Researcher: The target is a DNA binding protein from Wphvirus, or possibly one domain of it. The site is a largely helical surface rich in acidic side chains.

Target sequence: MIRAEAAKEITIESRLDEKNINLCDVDSHLEYLIKNAAENGKNELKITQDQMKNCEGLFNCCHDRILRNVLRERYESMGYQVRFNRDNRYKLSDLILNWG

Starting minibinder, 83 residues: GSASPALRALFRRLLRPYLREQIKKGKLKPLSEAEIQQIEQEQEKKNDKQIAKIEKQKDPKKIVKQLKDKIQRLVKILILILA

Co-folded model of the target and the binder:
Amino acid sequence: MIRAEAAKEITIESRLDEKNINLCDVDSHLEYLIKNAAENGKNELKITQDQMKNCEGLFNCCHDRILRNVLRERYESMGYQVRFNRDNRYKLSDLILNWG
Amino acid sequence: GSASPALRALFRRLLRPYLREQIKKGKLKPLSEAEIQQIEQEQEKKNDKQIAKIEKQKDPKKIVKQLKDKIQRLVKILILILA
């Protein structure tokens, strides 16, 4: 009998494969934006839905319930506060990474 | 499609040392060379379509980076299953 933790990781891998998402590309994209924001004196990065489209992997992760949680856990483990804001129609509007 | 022989060989060359590293770190149980080879063959076959998709990248640095990232997640699953 496999453990639930193993089943969860298999599910994550299956969804990443299905959607052709490379998390290393997502990391590189966010790192670039984070460094730019920090160099301009900011304590957070706010990414609108339109800006998410500049990185297909990021957009696809943010629009998948399970993969949103993968991103949250990933960046929280790195020390960020992570929020996913929704508009009044409950559609995702922003991803916020805060380090201050 | 299916991954080219060259890319399958690259996948094995990246997977094998990473497996040995996890064994050395104690994150994965000791495995014989035959067991390591079996894991390599199973993972290569199971992930052939996804390796082929990575091959469509023209940049060799991106290919290696994407393969390493996928290998880390595959080995994480193996660690959890074999624990």

How do they meet?

Modeller: All structures and binding effects here are computed, not experimentally measured. The binder mainly uses helix 3, where K70, R73 and K76 form salt bridges with the target's acidic stretch of E9, E13 and D17. Binder L74, I77 and L80 lie against the same target helix.

Researcher: What happens with K70->Y and I77->R, both in helix 3?

Modeller: Computed binding is about unchanged, so the parent sequence stays. Binder Y70 loses the lysine's salt bridges to target E13 and D17, but R77 now pairs with E13, and binder K53 with D17. The new pairs may offset the loss.

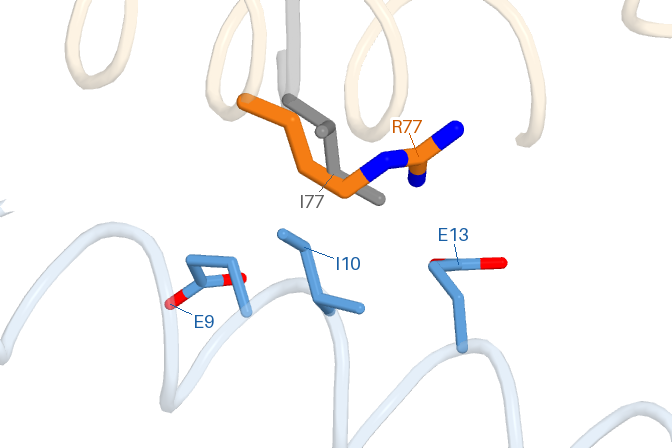
Binder I77->R beside target E9, I10 and E13, with the old side chain gray, the new one orange and target residues blue. Throughout, dashed lines are the polar contacts of just the one model drawn; the text counts only contacts that most of the models share.

Researcher: And Q50->L in helix 2 with D69->Q in helix 3?

Modeller: This mutant ranks far worse. The original residues rest against target D17 and C24, respectively. The altered binder cannot be placed reliably, so its contacts offer no explanation.

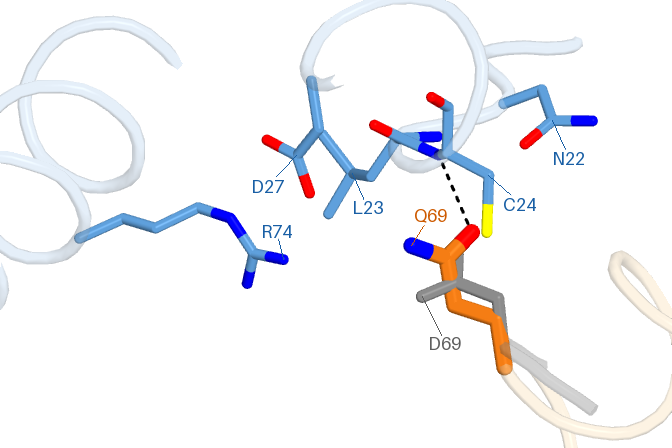
Binder D69->Q with target N22, L23, C24, D27 and R74.

Researcher: What about N47->Y in helix 2 and K76->H in helix 3?

Modeller: Computed binding goes down. Binder H76 still touches target E9 but loses the salt bridge, as expected of a mostly uncharged histidine. Binder K70 also loses its bridge to target D17, and Y47 finds no lasting partner, so the cause is not isolated.

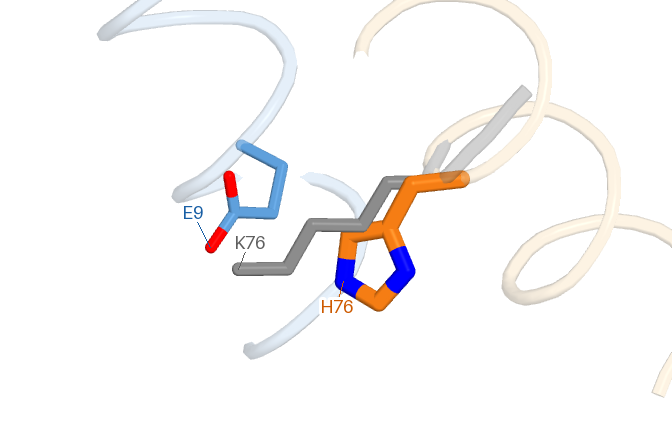
Binder K76->H beside target E9.

Researcher: Suppose helix 3 takes L74->K and I77->K.

Modeller: That is predicted to impair binding greatly, leaving no dependable bound arrangement. Binder L74 lay against target E13, and I77 against E9, I10 and E13. Even glutamates have nonpolar stems, which may suit these hydrophobic residues better than a pair of lysines.

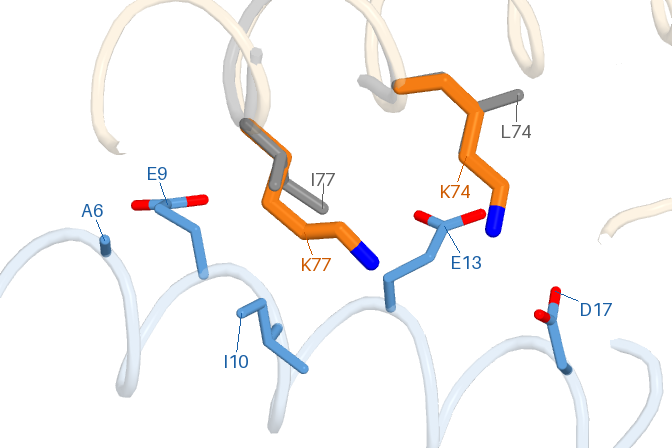
Binder I77->K and L74->K, overlaid on the parent's pose, with target A6, E9, I10, E13 and D17.

Researcher: How do Q66->L and I77->F fare in that helix?

Modeller: They rank far worse, and the binder's placement becomes uncertain. Leucine cannot reproduce the hydrogen bond from binder Q66 to target D25, and phenylalanine may be too bulky beside target I10. Either could contribute.

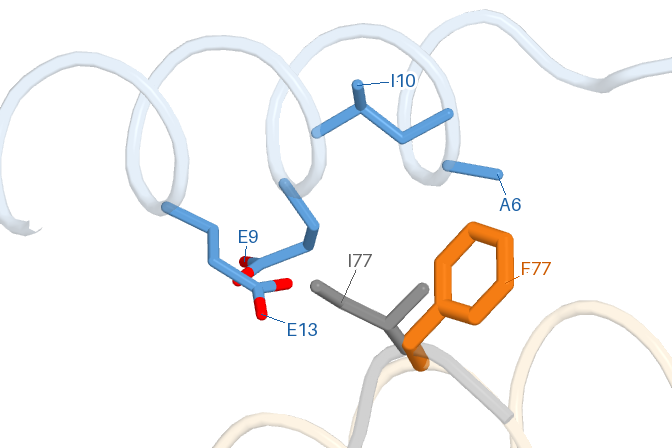
Binder I77->F with target A6, E9, I10 and E13.

Researcher: What does L74->S do alone?

Modeller: The modelled interface deteriorates. Serine only grazes target E13, where leucine sat snugly. With no other contacts changing, this suggests that leucine's nonpolar bulk is useful.

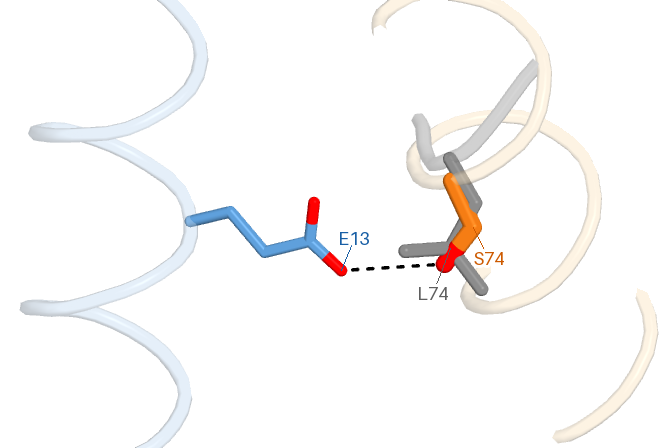
Binder L74->S beside target E13.

Researcher: And D69->V with I81->Y, near the end of helix 3?

Modeller: Computed binding falls sharply. Binder V69 still meets target C24, and Y81 reaches target I2, whereas isoleucine only brushed A6 and I10. Binder L74 loses touch with target E13, but other contacts are gained, so the size of the drop is poorly explained.

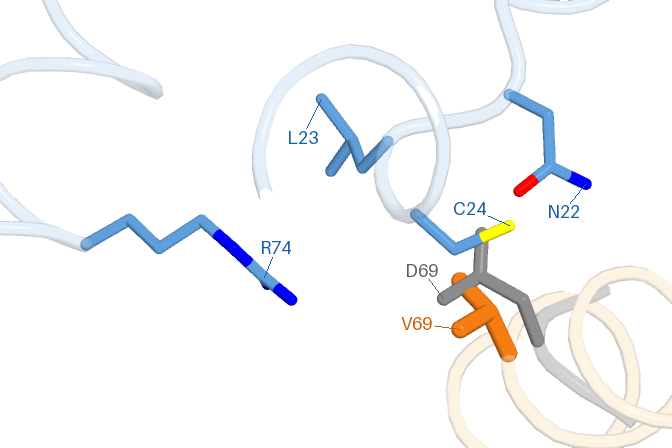
Binder D69->V with target N22, L23, C24 and R74.

Researcher: What about K65->A and I81->L, toward opposite ends of helix 3?

Modeller: The pair is predicted to improve binding, and this mutant becomes the parent sequence. Binder A65 gives up a hydrogen bond to target S28, while L81 gains hydrophobic contact with target I2. Binder D69 also forms a salt bridge with target R74, and Q66 shifts its hydrogen bond from target D25 to N22. Neither replacement can be credited separately.

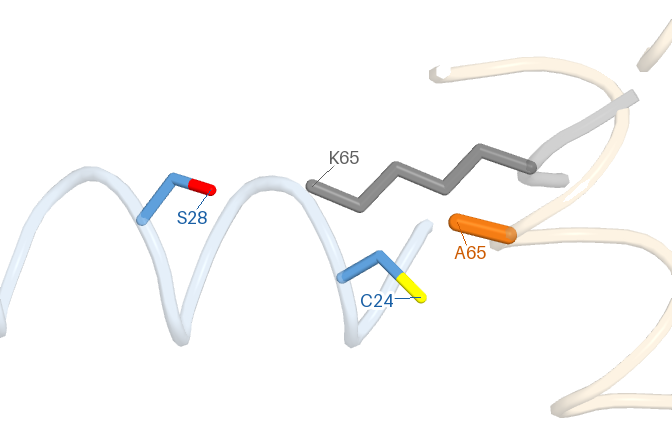
Binder K65->A beside target C24 and S28.

Researcher: What follows from R73->H, midway along that helix?

Modeller: The modelled interface deteriorates badly. Histidine hydrogen-bonds to target E13 and touches L23, but arginine's salt bridge to E13 and contact with target L16 disappear. So does the bridge from binder D69 to target R74. Arginine's reach and charge probably both matter.

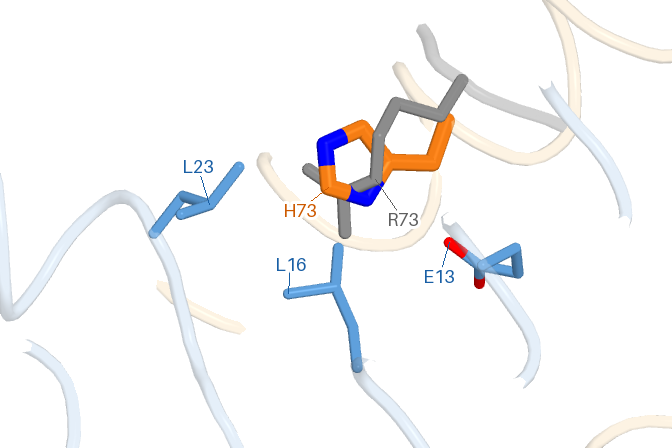
Binder R73->H with target E13, L16 and L23.

Researcher: And L74->D, next door?

Modeller: It ranks far worse, with no trustworthy placement on the target. Aspartate would put a negative charge where leucine met target E13, plausibly adding repulsion to the loss of nonpolar contact.

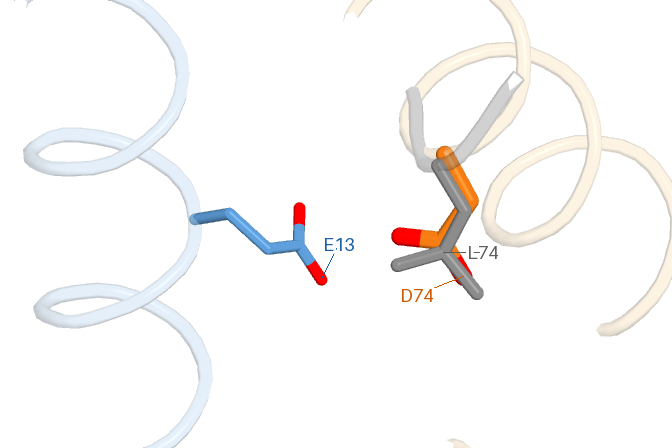
Binder L74->D beside target E13.

Researcher: How about Q50->Y together with L81->V?

Modeller: Computed binding goes down steeply. Binder Y50 scarcely meets target D17, and the shorter V81 loses target I2, only skimming A6. Binder L74 also parts from target E13. Looser packing at several points is a likely cause.

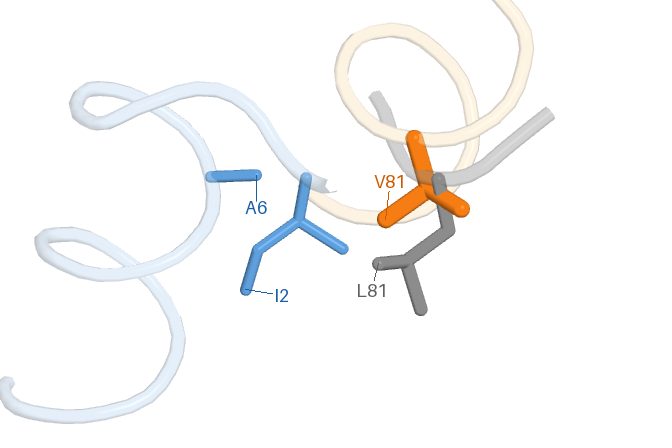
Binder L81->V with target I2 and A6.

Researcher: What does Q66->F do?

Modeller: The modelled interface improves, and F66 joins the parent sequence. The ring lies against target N22 without glutamine's hydrogen bond, while binder K62 gains a salt bridge to target D25. A broad surface against this loop, plus the new charge pair, may outweigh the lost bond.

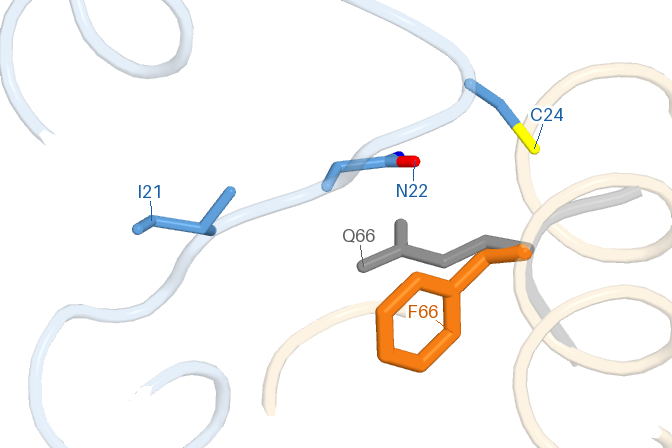
Binder Q66->F with target I21, N22 and C24.

Researcher: And Q50->P with K53->R, both in helix 2?

Modeller: Computed binding goes up, so both are carried forward. Binder P50 keeps the contact with target D17. Where lysine hardly reached the target, R53 hydrogen-bonds to the D17 backbone and to N20. Arginine's branched, donor-rich tip may explain the gain, though its effect is not separated from proline's.

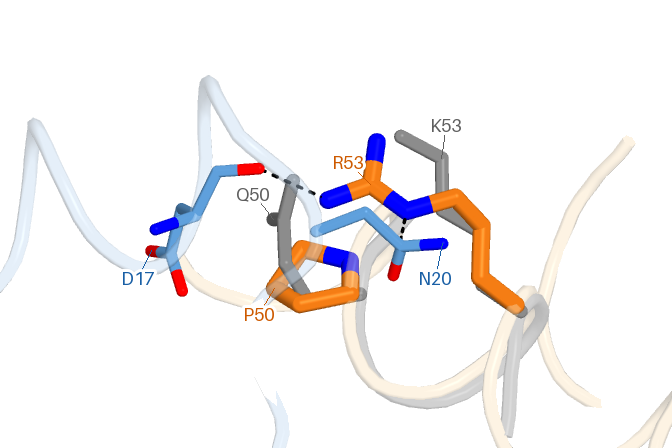
Binder K53->R and Q50->P beside target D17 and N20.

Researcher: Back in helix 3, what about I77->M?

Modeller: This mutant ranks worse than the updated parent sequence. Methionine touches target E9 and I10 just as isoleucine does, so the contacts do not explain it. Its greater flexibility might carry a cost.

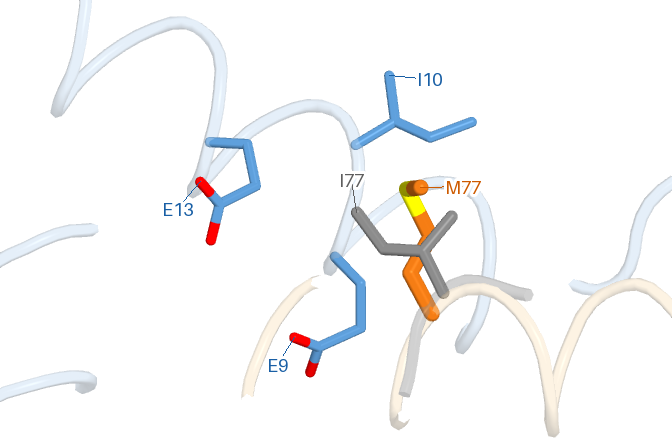
Binder I77->M with target E9, I10 and E13.

Researcher: What happens with K76->E?

Modeller: It is predicted to impair binding. The salt bridge to target E9 vanishes, and glutamate holds no stable contact. Together with the earlier histidine, this suggests a preference for positive charge here.

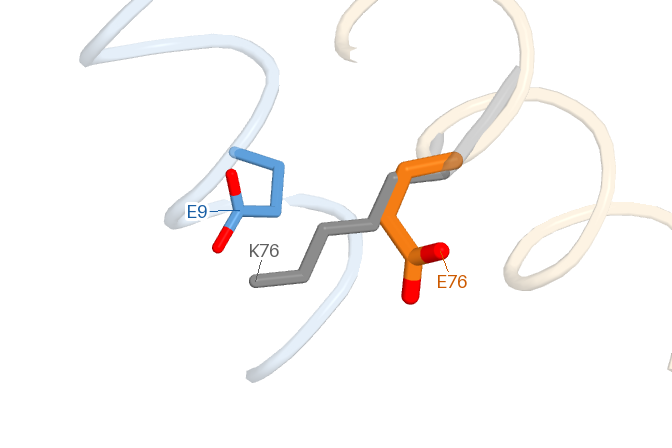
Binder K76->E beside target E9.

Researcher: How does R73->Y compare?

Modeller: It ranks far worse. Tyrosine rests against target I12 and L16 but cannot form a salt bridge with E13, which also loses contact with binder L74. A new bridge from binder K46 to target E13 apparently does not compensate.

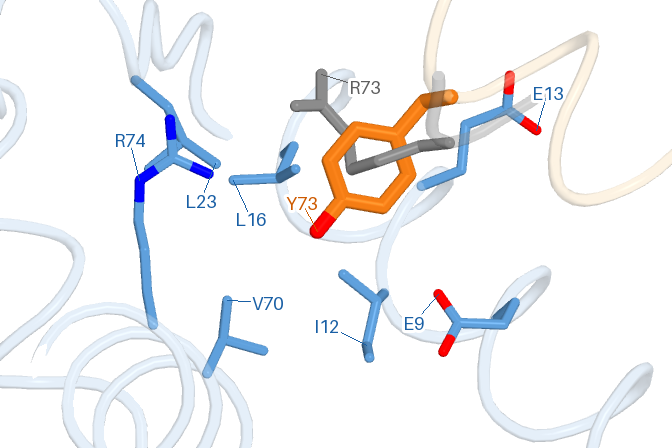
Binder R73->Y amid target residues including I12, E13, L16 and R74.

Researcher: And I77->P with L80->E?

Modeller: Computed binding drops greatly, and no convincing complex emerges. Proline may distort helix 3 where isoleucine met target E9 and I10. Glutamate would bring negative charge to leucine's place beside target E5, A6 and E9.

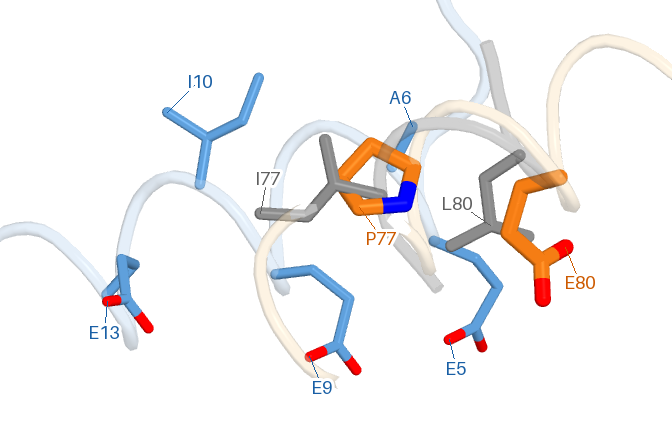
Binder L80->E and I77->P with target E5, A6, E9, I10 and E13.

Researcher: Which design comes out best overall?

Modeller: The one carrying Q50->P, K53->R, K65->A, Q66->F and I81->L. It ranks far better than the start, with a confidently predicted interface.

Final sequence: GSASPALRALFRRLLRPYLREQIKKGKLKPLSEAEIQQIEQEQEKKNDKPIARIEKQKDPKKIVAFLKDKIQRLVKILILLLA

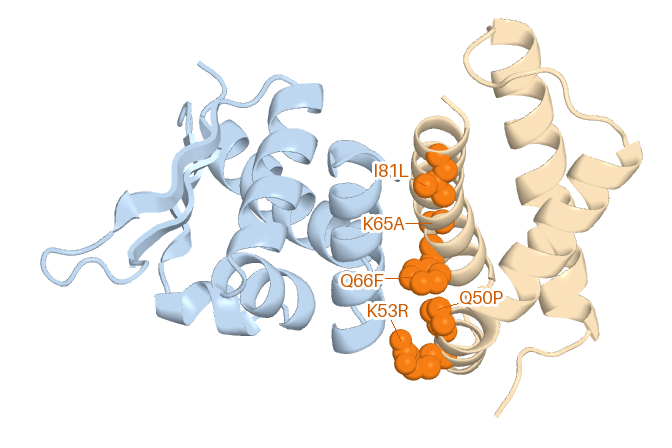
The final complex, with the target pale blue, the binder pale orange and side chains that differ from the start as orange spheres.

Researcher: What does this target want from a binder?

Modeller: The predictions favor a helix that combines positive and nonpolar side chains. Binder R73 and K76 pair with target E13 and E9, supported by K70, whose loss was tolerated alongside an arginine at 77. Aliphatic binder residues L74, I77, L80 and L81 cover the target from E13 to I2.

Around that core, they favor an aromatic binder F66 against target N22, an acidic D69 facing target R74, and R53 donating hydrogen bonds to target D17 and N20. The evidence for binder positions 53, 69, 80 and 81 comes only from paired replacements.

They argue against histidine or tyrosine at binder position 73, losing the positive charge at 76, polar or charged residues at 74, and methionine at 77. Lysine, phenylalanine and proline at 77 are also suspect, though each appeared only with another replacement.